Our target is a Tyr recombinase domain-containing protein.

Here is the target sequence: MNAILTVTEFDRIRRNLEQVSDTWADLWTLLSLTRLRVTQLLRCRYQDINEGIISLPGHGGVNEQQLTLSYTALAIISHRRKRHPFDIFLFQSHSRRVSPPQGPVTLIAFNTALKRASRGATHKTVSSRSALWVTTVTRRATG

And here is the starting design, a 66-residue minibinder: MEEEERELARVLRPYLIRILKDLYESFGFDPSRVEELERNPNDGDAFEEAVRKFLELYEESERRRR

This is the structural model for those sequences.
Amino acid sequence: MNAILTVTEFDRIRRNLEQVSDTWADLWTLLSLTRLRVTQLLRCRYQDINEGIISLPGHGGVNEQQLTLSYTALAIISHRRKRHPFDIFLFQSHSRRVSPPQGPVTLIAFNTALKRASRGATHKTVSSRSALWVTTVTRRATG
Amino acid sequence: MEEEERELARVLRPYLIRILKDLYESFGFDPSRVEELERNPNDGDAFEEAVRKFLELYEESERRRR
């Protein structure tokens, strides 16, 4: 069940994630900025980004999709690339228990961090998909 | 959508400005533009221009490294 977070709740979660790892804070932020699912974003590689456009792989014979990245998203990605110049994945794991080249951080690890970060930030049940529907509206508008 | 993106950008602005400052400094670019943004974080146009300028400088730096 995906909660609809306020902008304030979203930022509180980001701050809590940042205390654990800037990787988690960046991932949470990019999920909102790109509106991608977490599994899509975790598979993204720097080589998949050309001139601000990220190519997303096709699935089951479906053609690749392209997404234009906002300037804000590009700034975050550029920041991560500067800090980790030899990484292949935008969110590469740096666990010393796995031989290089490491894959991306795992969904299980992110979900664990996210569950912990959401405590004290919101009473709502939060998942990675909650980043997709951040709203300024505190109540549903009847239209 | 635009209202939600605008408000999210506003709330995230201090975090994004810090990222941008770290980027400017890390690549040896003059951070003065971003330091001014720290004092006036609600200027969304200035923020976007600072990001765009960083990306221009970054792309130039990448071309020269090639």

Every structure and outcome that follows is a computational prediction, with nothing measured at the bench.

## Variant 1: L8D

We begin in the binder's first helix with L8D, which replaces a leucine resting against the target's Val7 and Phe10. The result is a large predicted loss, so the starting design remains our incumbent, the best so far. The variant cannot be placed reliably on the target, probably because a charged aspartate is costly to bury against nonpolar side chains.

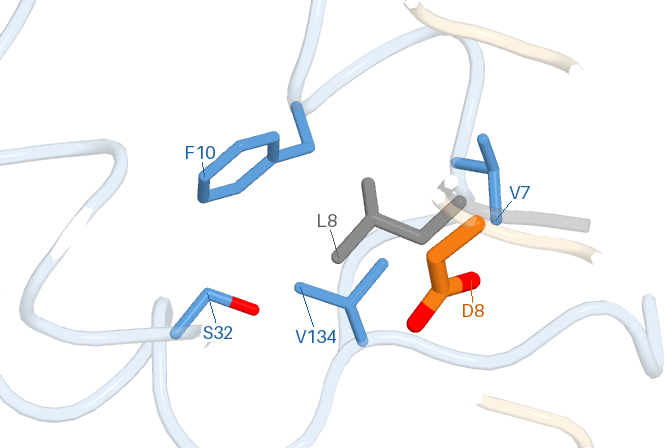
L8D is laid onto the earlier design's pose, with the old side chain gray, the new one orange, and target residues including Val7 and Phe10 blue. Here and below, any dashes link polar atoms that lie close in one sampled model; only those that persist from model to model count as bonds in the text.

## Variant 2: E7L and V11I

Now take two helix 1 mutations together, E7L and V11I. The binder's Glu7 touches target Val7 and Thr136, while its Val11 touches target Val7 and Asp11. The prediction hardly moves, and we keep neither. Ile11 retains both partners, Leu7 retains only Val7, and a few contacts shift along the helix. Both mutations may be tolerated, or their effects may cancel.

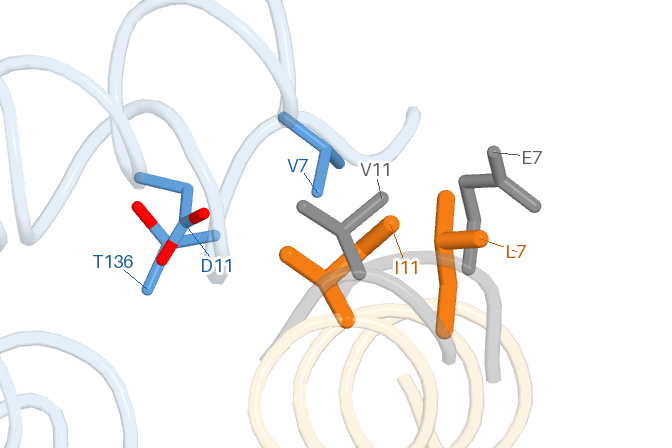
E7L and V11I appear with target Val7, Asp11 and Thr136.

## Variant 3: E4D

E4D shortens a helix 1 glutamate that lies against target Thr135. This is essentially a tie, and the incumbent stays. Asp4 adds hydrogen bonds to target Thr135 and Thr136, including the latter's backbone. Why no benefit? Perhaps they merely replace hydrogen bonds to water.

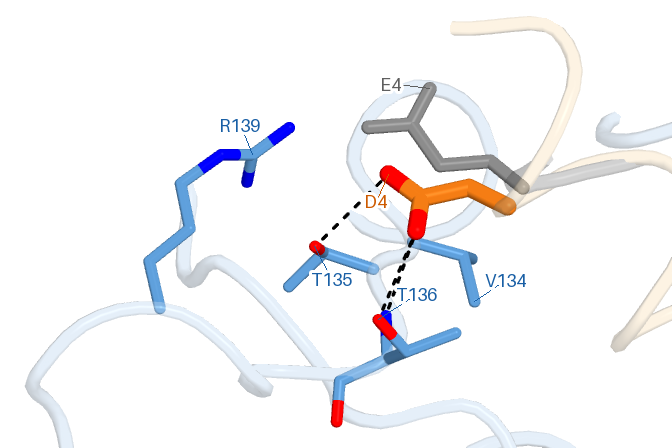
E4D is shown beside target Val134, Thr135, Thr136 and Arg139.

## Variant 4: V51R

Over in helix 3, V51R puts a long, charged arginine where valine meets target Tyr71 and Ala75. We get a large predicted loss and discard the mutation. No dependable bound arrangement emerges, which suggests that this nonpolar spot cannot accommodate the bulk, the charge, or both.

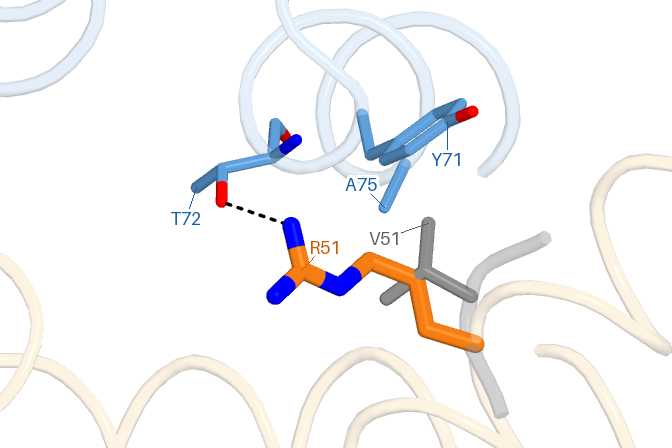
V51R appears with target Tyr71, Thr72 and Ala75.

## Variant 5: V51A

V51A trims that same valine, next to target Tyr71 and Ala75, down to a methyl group. It brings a predicted gain and becomes the incumbent. Ala51 still touches Tyr71 but gives up Ala75. A smaller side chain may let the helices settle together more comfortably, which would also fit the arginine result.

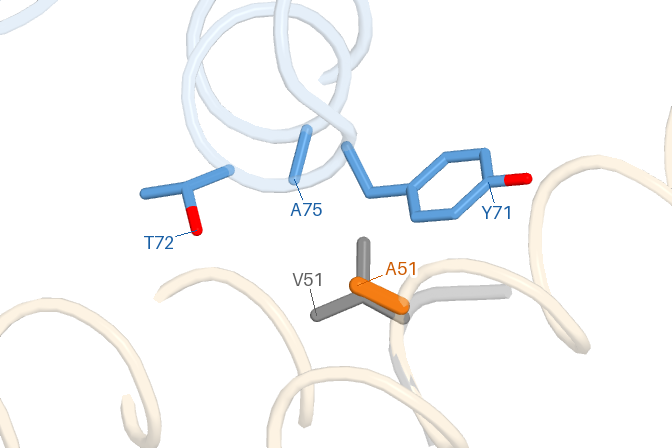
V51A is shown against target Tyr71, Thr72 and Ala75.

## Variant 6: E48L

With Ala51 in place, E48L changes a helix 3 glutamate that only grazes target Tyr71 and Thr72. A predicted loss follows, so Glu48 stays. The leucine makes no more contact than the glutamate did. We have probably traded a well-hydrated residue at the rim for a greasy one with nowhere to bury itself.

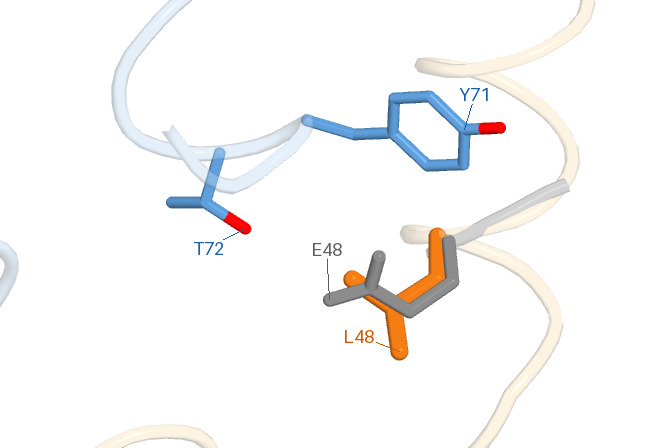
E48L appears beside target Tyr71 and Thr72.

## Variant 7: E3S and L23Q

E3S and L23Q sit far apart on helix 1. The binder's Glu3 just brushes target Thr136, whereas Leu23 nestles against target Ala75, Ser78 and His79. Together they produce a large predicted loss and are dropped. The binder's placement becomes uncertain. Making the well-packed leucine polar is the likelier cause, though this pair cannot separate the two effects.

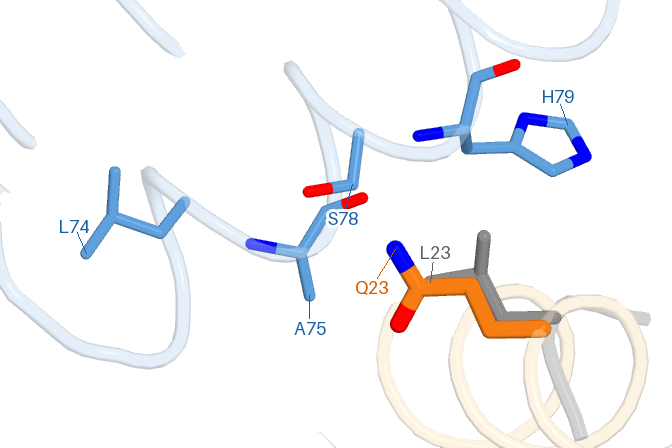
L23Q is laid onto the earlier design's pose near target Leu74, Ala75, Ser78 and His79.

## Variant 8: L8I and Y15R

Next come L8I and Y15R, both in helix 1. The binder's Leu8 contacts target Val7 and Phe10; its Tyr15 lies against target Arg14 and Thr29 and hydrogen-bonds to Asp26. The predicted loss is large, and the incumbent holds. We are left without a trustworthy model of the complex. Altered branching at position 8, removal of the aromatic ring, or both could be responsible.

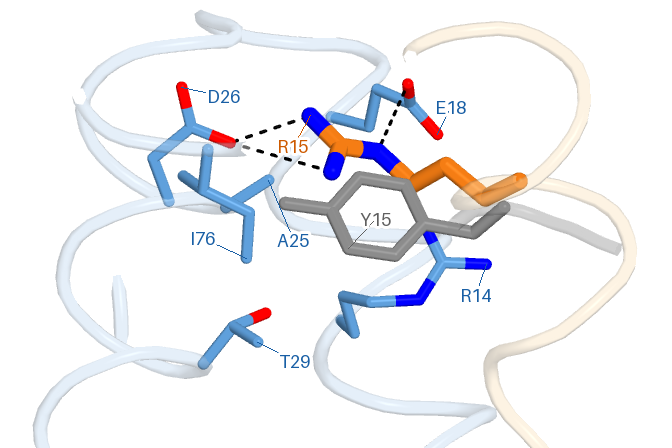
Y15R is shown among target residues including Arg14, Glu18, Asp26 and Thr29.

## Variant 9: E4Y

What about a ring at binder position 4? E4Y replaces the glutamate beside target Thr135. The prediction is about level, so we keep Glu4. The tyrosine leans on target Val134 instead, apparently exchanging one loop contact for another of similar worth.

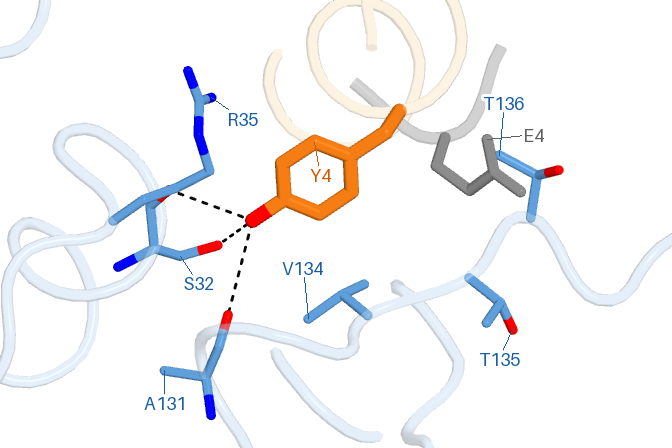
E4Y appears with target residues including Val134, Thr135 and Thr136.

## Variant 10: E7Y

One turn along the helix, E7Y replaces the glutamate touching target Val7 and Thr136. Here we see a large predicted loss, and the mutation is set aside. Tyrosine touches the same two residues, so the contacts do not explain the result. Its rigid bulk is one possible problem.

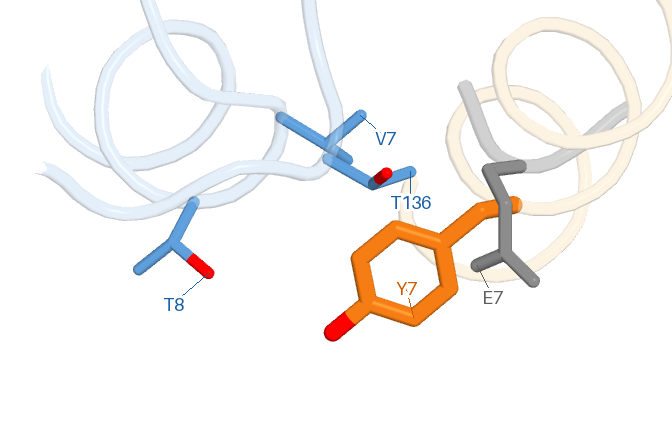
E7Y is shown with target Val7, Thr8 and Thr136.

## Variant 11: L16M

In the middle of helix 1, L16M swaps a leucine lying on target Thr72 and Ile76 for flexible methionine. It comes out roughly even and is not adopted. Met16 keeps both partners, although binder Leu12 loses contact with target Phe10. Either nonpolar side chain seems to fill this space adequately.

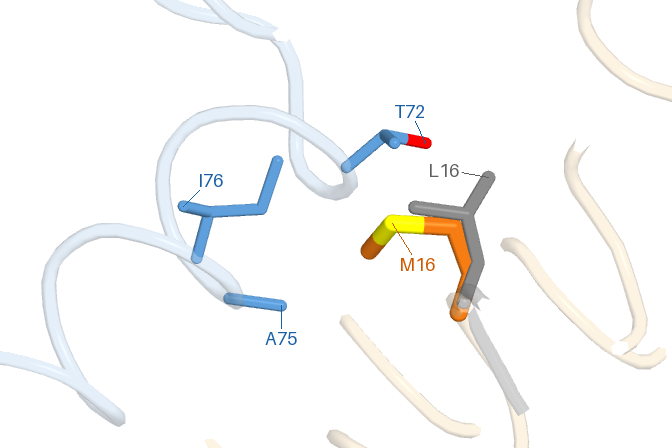
L16M appears against target Thr72, Ala75 and Ile76.

## Variant 12: E4Q and E7Y

Combining E4Q with E7Y removes two negative charges from the binder, at Glu4 beside target Thr135 and Glu7 beside target Val7 and Thr136. The pair suffers a large predicted loss, leaving the incumbent in place. Gln4 hydrogen-bonds to the backbone of target Val134, Tyr7 keeps only Thr136, and binder Phe47 parts from target Thr72. Since E7Y alone is already very costly, it is the natural suspect.

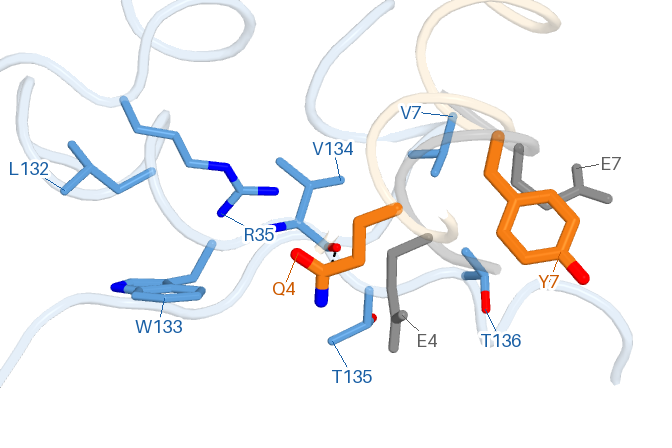
E4Q and E7Y are shown with target residues including Val7, Val134, Thr135 and Thr136.

## Variant 13: L55I

Back in helix 3, L55I moves the branch point of a side chain that meets target Tyr71 and Leu74. This gives a predicted gain, and Ile55 joins Ala51 in the incumbent. Its partners are unchanged, so we can only infer that isoleucine's shape suits this nonpolar surface better.

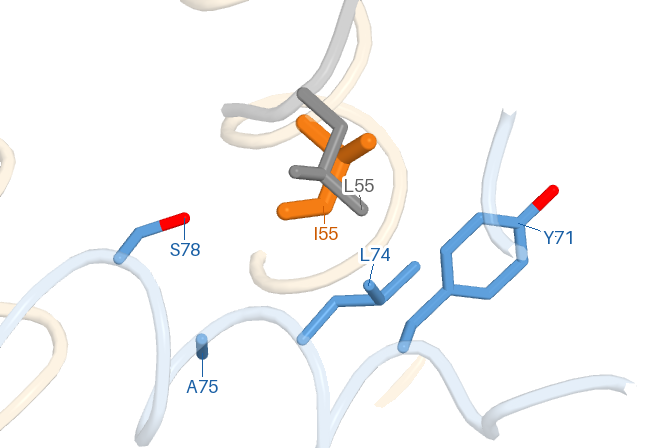
L55I appears with target Tyr71, Leu74, Ala75 and Ser78.

## Variant 14: L12A

L12A cuts back a helix 1 leucine that rests on target Phe10. The outcome is a predicted loss, and the incumbent stands. Ala12 only skims target Asp11 and Arg14. Meanwhile, binder Leu8 trades target Val7 for Leu33, and binder Glu5 gains a hydrogen bond to target Thr72. These adjustments apparently fail to repay the lost packing.

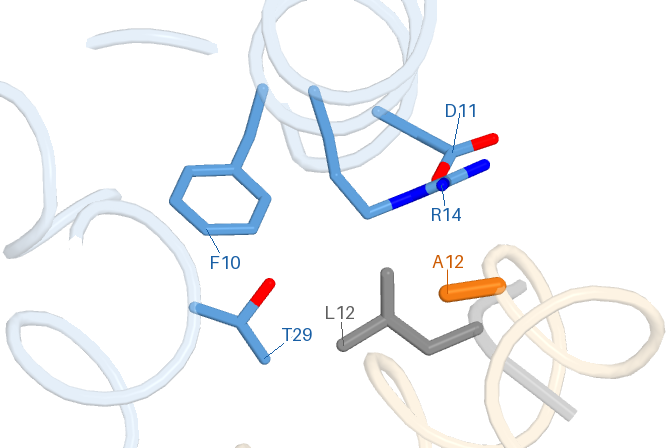
L12A is shown near target Phe10, Asp11, Arg14 and Thr29.

## Variant 15: Y15R

Now we take Y15R alone, replacing the tyrosine that contacts target Arg14 and Thr29 and hydrogen-bonds to Asp26. It registers a predicted loss, so Tyr15 stays. Arg15 forms salt bridges with target Glu18 and Asp26, but sits near the target's positive Arg14. Binder Arg18 loses both its own bridge to Glu18 and its proximity to Arg14, and binder Leu12 leaves target Phe10. Repulsion and lost packing plausibly outweigh the new bridges.

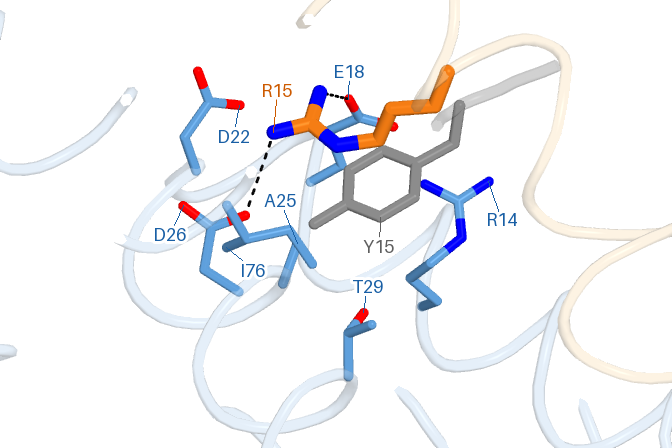
Y15R appears among target residues including Arg14, Glu18, Asp26 and Thr29.

## Variant 16: A9I and L12A

A9I and L12A redistribute bulk along helix 1. The binder's Ala9 has no consistent target contact, while Leu12 sits on target Phe10. The pair delivers a predicted gain, and both enter the incumbent.

Ile9 only brushes target Thr72, and Ala12 grazes target Asp11 and Arg14. Elsewhere, binder Glu4 picks up target Trp133, binder Glu5 meets target Leu33 and hydrogen-bonds to Ser70, and binder Leu8 releases target Val7. Because L12A alone is a predicted loss, A9I makes the difference in this setting, perhaps by reseating the helix. We do not know what A9I would do alone.

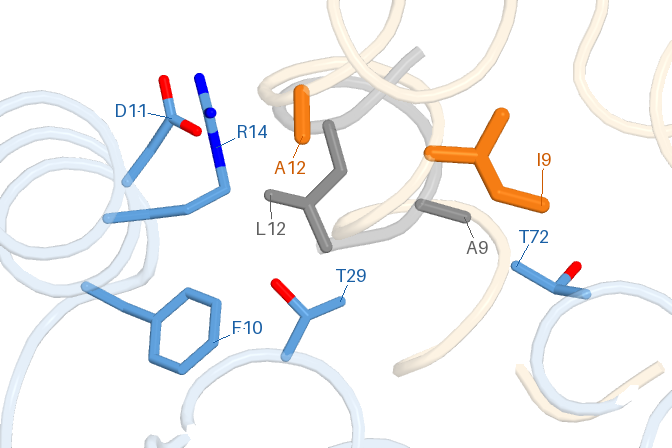
A9I and L12A are shown with target Phe10, Asp11, Arg14, Thr29 and Thr72.

## Variant 17: E4R

E4R reverses the charge of binder Glu4, which now touches target Trp133 and Thr135. The prediction is a draw, and we retain glutamate. Arg4 hydrogen-bonds to target Ser32 and to the backbones of Ser32 and Ala131, but approaches the target's positive Arg35. Those effects may offset each other.

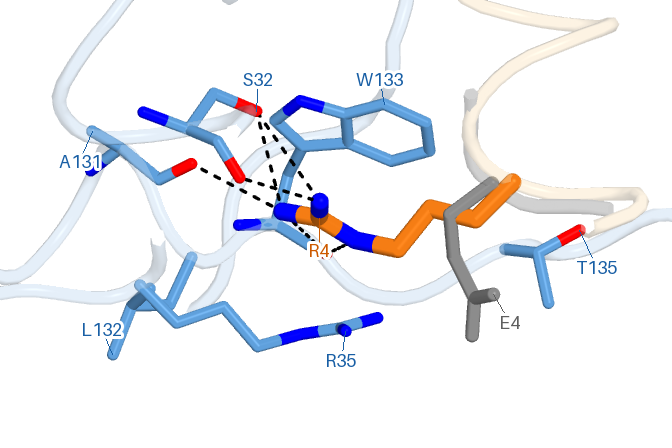
E4R appears with target residues including Ser32, Arg35, Ala131 and Trp133.

## What this target wants

Our best design is variant 16, carrying A9I, L12A, V51A and L55I. It shows a large predicted gain over the start, with a confidently modelled interface.

Here is its sequence: MEEEERELIRVARPYLIRILKDLYESFGFDPSRVEELERNPNDGDAFEEAARKFIELYEESERRRR

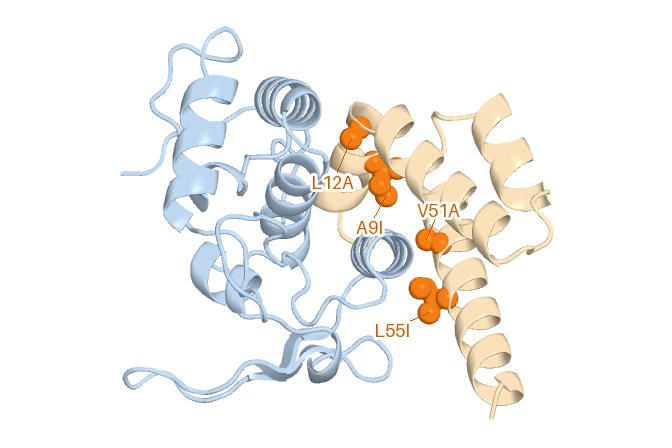
The whole final complex has the target in pale blue and the binder in pale orange, with side chains that differ from the start as orange spheres.

So what do the predictions favor? First, a nonpolar stripe along binder helix 1: Leu8 on target Phe10 and Leu33, Val11 on target Val7, Leu16 and Ile19 around target Ile76, and Leu23 on target Ala75, Ser78 and His79. Methionine also serves at position 16. At position 15 they prefer tyrosine to arginine, probably because it combines ring packing with a hydrogen bond to target Asp26. Isoleucine at 9 and alanine at 12 are favored as a pair, despite little direct contact.

Second, they favor carefully sized nonpolar residues where helix 3 meets target Tyr71 and Leu74: a small alanine at 51 and isoleucine at 55. At the rim, glutamate beats leucine at 48. Polar contacts complete the modelled interface, from binder Glu5, Arg18 and Asp22 to target Ser70, Glu18 and His79 respectively, though no mutation tests these directly.

Finally, the predictions argue against aspartate at binder position 8, arginine at 51, tyrosine at 7, alanine at 12 on its own, and probably glutamine at 23. Position 4 accepts quite different side chains, yet extra hydrogen bonds there bring no predicted gain. On this target, the predicted gains come from adjusting the size and shape of nonpolar side chains.